Designing a minibinder against a bacterial YwqK family antitoxin

A phenylalanine on a target loop is the landmark of this site, lying beside strands rich in tyrosine and near a loop of charged residues. The target is a bacterial antitoxin of the YwqK family, and the binder is a 94-residue minibinder that meets it with two helices. All structures and binding effects here are predictions from computer-built interfaces, not measurements.

Target sequence: MEINKVYGTLDGSWTKWYADGKKEEEGKYKGGIKVGTWSRFSMAGTIVEEWNYDTKGRNLYEITYYDNGTVKEYRVFFSKTIQEYNVDGSIKGDKIPFN

Starting binder: SEVVEEMIKIMHDIFMAYMRQYDRVKKKLKKSGGDDAKRLKRQLAKIQKIKSAMKDFIEALLDLDEALKKGKDPKKALKDVLKALKKLLKALKQ

The two are predicted to dock like this:
Amino acid sequence: MEINKVYGTLDGSWTKWYADGKKEEEGKYKGGIKVGTWSRFSMAGTIVEEWNYDTKGRNLYEITYYDNGTVKEYRVFFSKTIQEYNVDGSIKGDKIPFN
Amino acid sequence: SEVVEEMIKIMHDIFMAYMRQYDRVKKKLKKSGGDDAKRLKRQLAKIQKIKSAMKDFIEALLDLDEALKKGKDPKKALKDVLKALKKLLKALKQ
Repeated sequence: MEINKVYGTLDGSWTKWYADGKKEEEGKYKGGIKVGTWSRFSMAGTIVEEWNYDTKGRNLYEITYYDNGTVKEYRVFFSKTIQEYNVDGSIKGDKIPFN
Repeated sequence: SEVVEEMIKIMHDIFMAYMRQYDRVKKKLKKSGGDDAKRLKRQLAKIQKIKSAMKDFIEALLDLDEALKKGKDPKKALKDVLKALKKLLKALKQ
């Protein structure tokens, strides 16, 4: 694992690595805040999580994935709801509230 | 406002529908070659532009929602919503 220290405000691309050199997490900062798409990967290199911030740093949504790379859950922070999906991509039930 | 909040919820549903379409096309691309693969790659690029424009539109709607809830002049937020909608319509038309 390698984490770079940056003095002052974080700006630009940011990457965290596993000890074997594969990406663990990546995203972007602007003005010291997280913006855009952030992704976390398994040690096998498959996507595990994705979360998204707008240009003002508001967390828009979070997606978790099945091992085969298809969407498992879509969490919407504005409405505080989760939509689940079956491994085949079909909708799995009604939206679930969270707090 | 209640209307703007509902629009944001609807746009998230539509965004996920395009995410699922993207996954289906990407899966089909893995089994494809030649001219079919080129066509599917172009389709993926188009879907990605639509998804990006949808995120921009959701961001503009969030700004509008905040301005309305805080009793601020919504004029700039409305202009941003219209600009983002125009970008989305352009992406859908491609």

At the start, binder helix 1 lies across the target's Y61, Y74, V76 and Y85, while helix 2 faces the target loop carrying D54, K56 and R58. Both helices touch that phenylalanine, F78. Each step mutates the running best, which is initially the starting binder.

Step 1 is D13E + D63Q, and the modelled interaction gets much weaker. On helix 1, E13 keeps the salt bridge to target K95. On helix 2, D63 pairs with target K56 and R58, whereas neutral Q63 only grazes the loop. The lost charge pairing is the likelier cause, though neither mutation is tested alone.

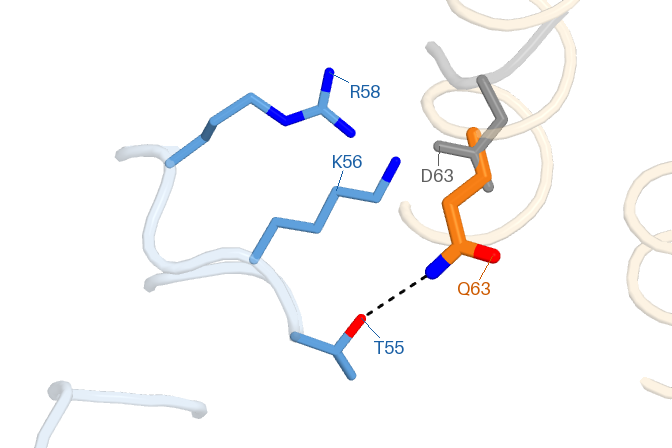
D63Q beside target T55, K56 and R58, with the old side chain in gray, the new one in orange and target residues in blue. The close-ups each come from a single predicted structure, whose polar contacts are dashed; the text goes by what most predictions agree on, which may be fewer bonds.

Step 2, R20E + E59L, greatly weakens the modelled interaction. E20 stays against target Y85 and adds a hydrogen bond to it. L59 removes a like-charge encounter with target D54, but gives up the hydrogen bonds to target T55 and R58. The binder also shifts, taking its E5 and I8 off target F78. Polar anchoring at this loop may matter, but either mutation could be responsible.

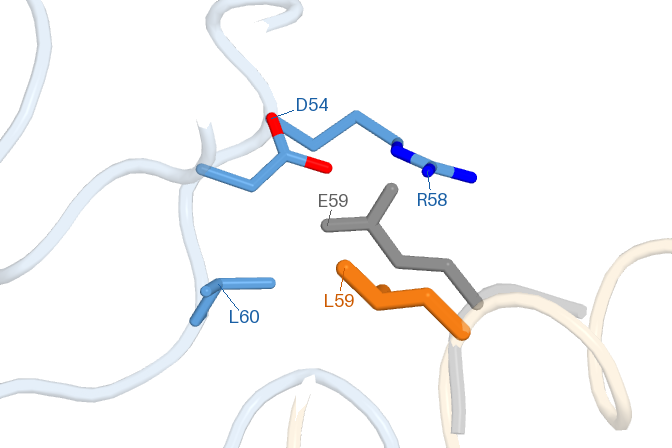
E59L near target D54, R58 and L60, with the old binder laid onto the new pose.

With E66A in step 3, the modelled interaction gets weaker. E66 on helix 2 forms a salt bridge with target R58, while alanine finds no lasting partner. The pose moves, and binder H12 loses its hydrogen bond to target Y74. An acidic residue here may help keep the binder in register.

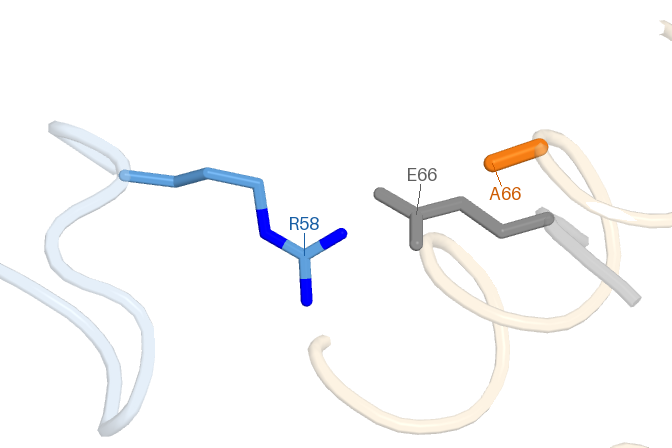
E66A beside target R58.

Step 4 tries M19F, and the modelled interaction is about the same. M19 on helix 1 only brushes target I63 and Y65, while the larger ring rests against target E50, I63 and V71. Packing is lost elsewhere, at target Y74 and Y61, which may cancel the gain. Methionine stays.

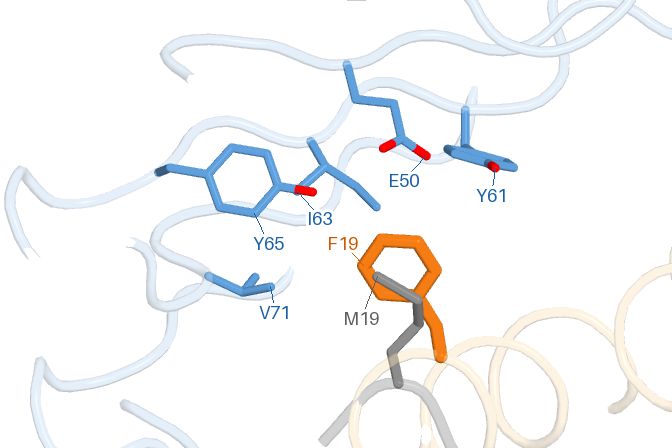
M19F among target E50, Y61, I63, Y65 and V71.

In step 5, L62N + E66K makes the modelled interaction far weaker. Before the change, L62 lies against target R58 and F78, and E66 pairs with R58. Afterward the binder cannot be placed reliably, so there are no new contacts to read. Losing a hydrophobic side chain and pointing a positive charge at arginine are both plausible causes.

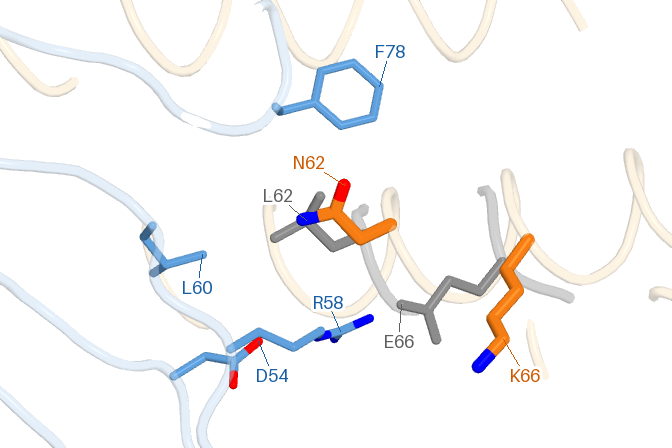
L62N + E66K with target D54, R58, L60 and F78.

Step 6 is K9E + H12F, and the modelled interaction gets stronger. On helix 1, E9 keeps the contact with target S79 and adds F78. H12 touches target Y61, Y74 and V76 and hydrogen bonds to Y74; F12 settles against L60 and V76, with its backbone bonding to Y74. Binder M19 also gains contact with target Y61 and I63. A nonpolar ring plausibly suits the leucine and valine surface, though the gain belongs to the pair. Both mutations enter the running best.

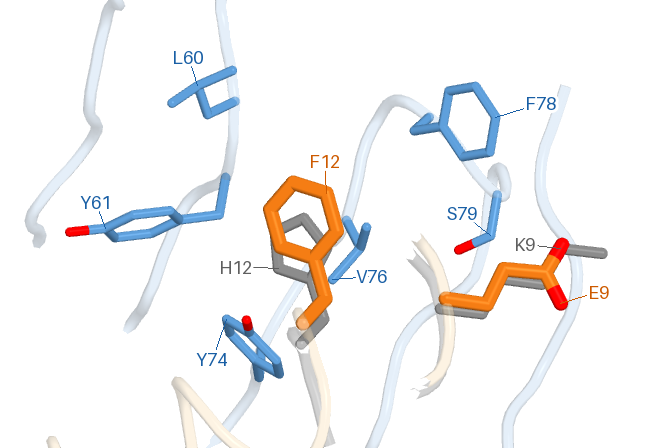
K9E + H12F with target L60, Y61, Y74, V76, F78 and S79.

E5T + K27F, in step 7, leaves the modelled interaction essentially unchanged. Threonine touches target F78 as glutamate did. Farther along helix 1, K27 only skims target N68 and T70, and F27 makes no steady contact. Both positions seem peripheral, and neither mutation is kept.

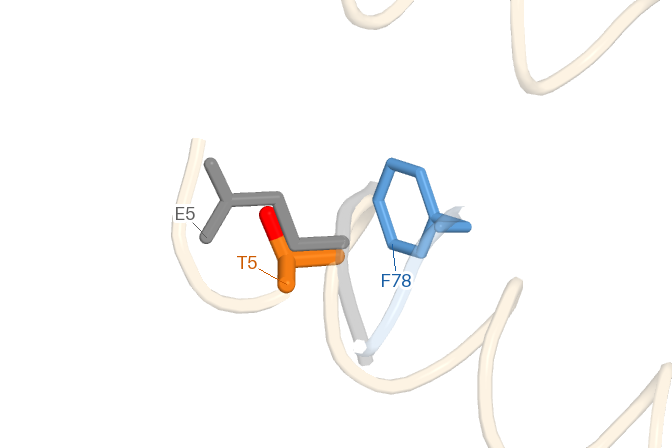
E5T beside target F78.

Step 8, E9Y, makes no real difference to the modelled interaction. Tyrosine meets the same target residues, F78 and S79, so a negative charge seems unnecessary here. The running best keeps E9.

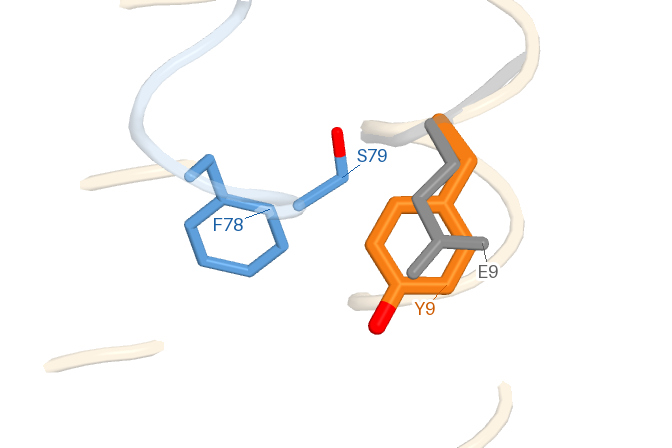
E9Y beside target F78 and S79.

With K55H in step 9, the modelled interaction strengthens. On helix 2, histidine retains lysine's hydrogen bond to target N52 and its contact with L60, drops a bond to the Y53 backbone and reaches D54. Nearby, binder E59 gains hydrogen bonds to target T55, although binder M16 loses contact with target V71 and Y85. A closer fit along the charged loop may explain the gain. H55 is carried forward.

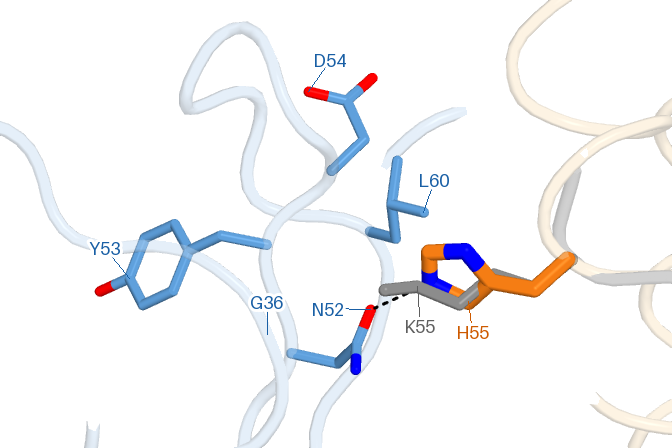
K55H among target N52, Y53, D54 and L60.

Step 10 tries F15Y + E59Q, and the modelled interaction holds about level. Y15 lies against target Y61 as phenylalanine did. Q59 keeps the hydrogen bonds to target T55 without placing a like charge near D54, suggesting that hydrogen bonding matters more than charge at 59. The pair is not adopted.

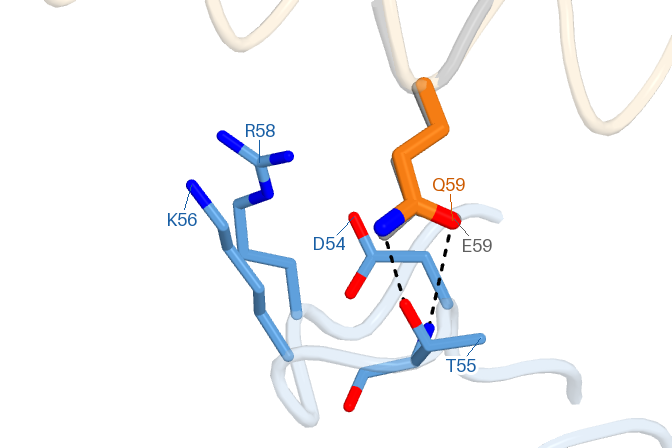
E59Q with target D54, T55, K56 and R58.

In step 11, E5Y + F12G weakens the modelled interaction sharply. Glycine has no side chain to cover target L60 and V76, and Y5 leaves target F78 for a faint touch on S79 and K80. Other helix 1 contacts rearrange, with binder E9 losing target F78 and S79. The missing ring is the main suspect, especially as glycine also destabilizes helices, but E5Y may contribute.

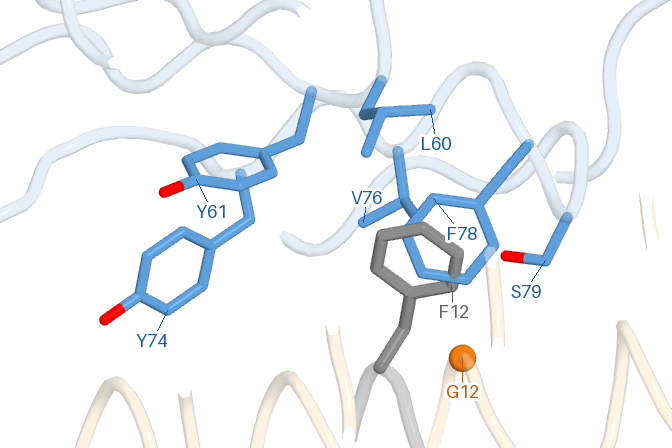
F12G with target L60, Y61, Y74, V76, F78 and S79.

Step 12 is F15H, and the modelled interaction comes out weaker. Histidine still touches target Y61 and even adds a hydrogen bond to Y74. However, binder M16 trades target I63 for Y85, and binder M19 loses target Y61. The new bond apparently cannot make up for a smaller, more polar ring in this hydrophobic patch.

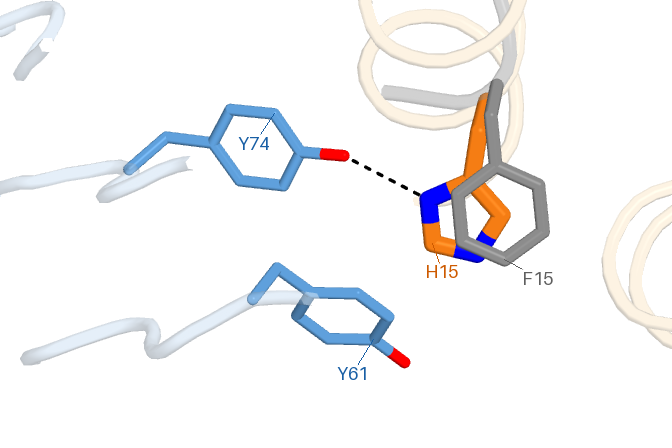
F15H beside target Y61 and Y74.

After E66D in step 13, the modelled interaction is much as before. The shorter acid loses the salt bridge to target R58 and has no steady contact. Since alanine did harm in an earlier background, negative charge near R58 may be enough, but direct contacts do not explain the difference. E66 stays.

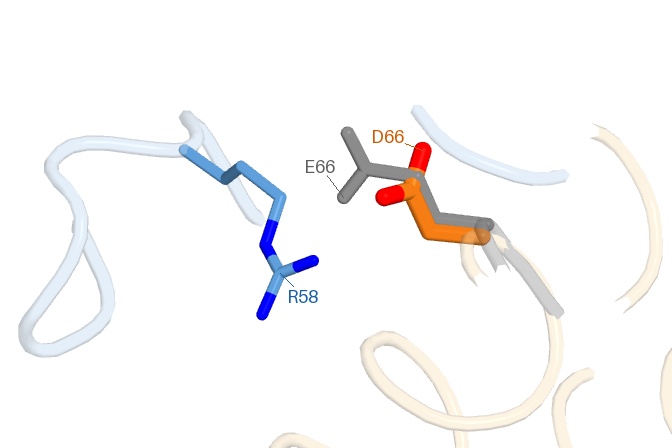
E66D beside target R58.

Step 14, I8M + M19V, gives a much weaker modelled interaction. M8 touches target F78 as isoleucine did, while the short V19 loses target Y61 and hardly reaches I63. Binder D65 also comes off target F78. This step alone cannot apportion the loss.

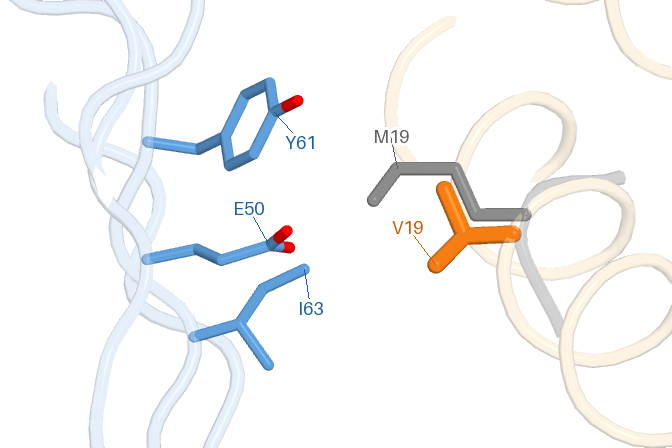
M19V near target E50, Y61 and I63.

Step 15 is M19V + D65Y, and the modelled interaction stays about the same. V19 gives up the same packing, while binder Y65 touches target F78 as aspartate did. This points toward I8M as the problem in step 14, unless the tyrosine is compensating for valine. Neither mutation is kept.

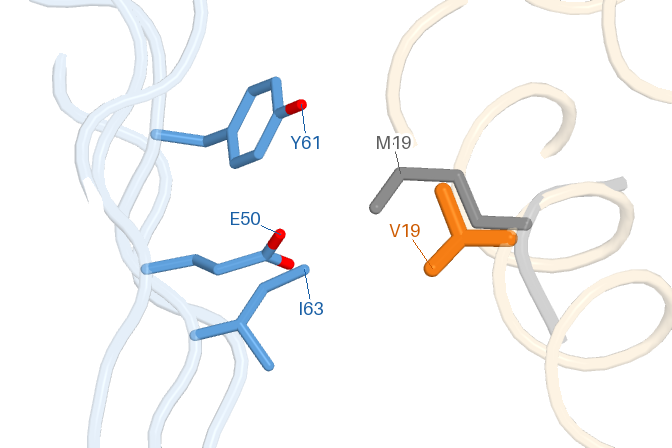
M19V with target E50, Y61 and I63.

In step 16, D23V + H55L makes the modelled interaction stronger. D23 on helix 1 has no steady partner, and valine lightly brushes target Y65, G69, T70 and V71. L55 gives up the hydrogen bond to target N52 and rests against Y61. Binder M16 regains target V71, and binder E59 gains a salt bridge to target K56. Extra nonpolar surface facing the strands may help, but the two effects are not separated. Both mutations are kept.

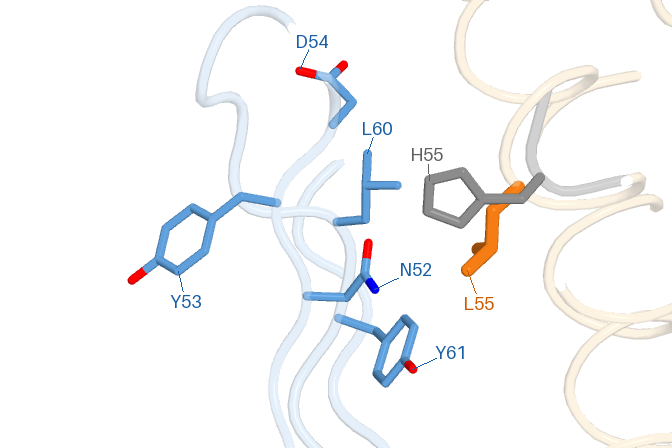
H55L among target N52, Y53, D54, L60 and Y61.

The best design overall is the start plus K9E + H12F + D23V + K55L, and its modelled interaction is far stronger than the starting one, with a confidently predicted interface.

Final binder: SEVVEEMIEIMFDIFMAYMRQYVRVKKKLKKSGGDDAKRLKRQLAKIQKIKSAMLDFIEALLDLDEALKKGKDPKKALKDVLKALKKLLKALKQ

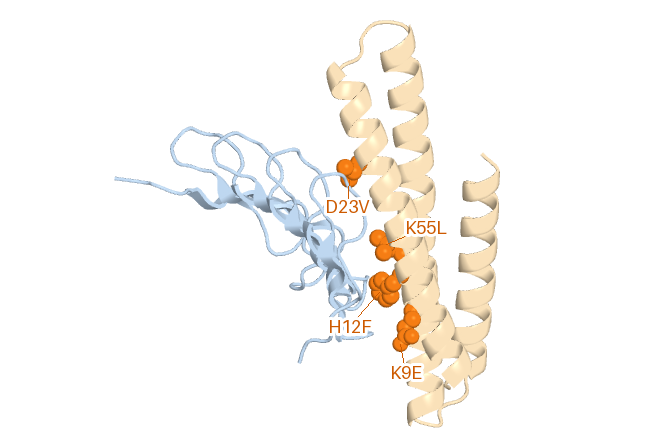
The whole final complex, with the target in pale blue, the binder in pale orange and side chains that differ from the start as orange spheres.

For this target, the predictions favor a hydrophobic helix face over the strands: binder F12 against target L60 and V76, phenylalanine or tyrosine at 15 and leucine at 55 against target Y61, and M16 across target I63, V71, Y74 and Y85. Nonpolar residues at binder positions 19 and 23 border that patch, while binder I8 and L62 meet target F78. At the charged loop, they favor acids at binder positions 63 and 66 near target K56 and R58, and glutamate or glutamine at 59 to hydrogen bond with target T55. Binder position 9 appears more forgiving.

The predictions disfavor histidine at 15 and alanine at 66. On the less direct evidence of paired mutations, they also argue against glycine at 12, methionine at 8, leucine at 59, asparagine at 62, a neutral residue at 63 and a positive charge at 66.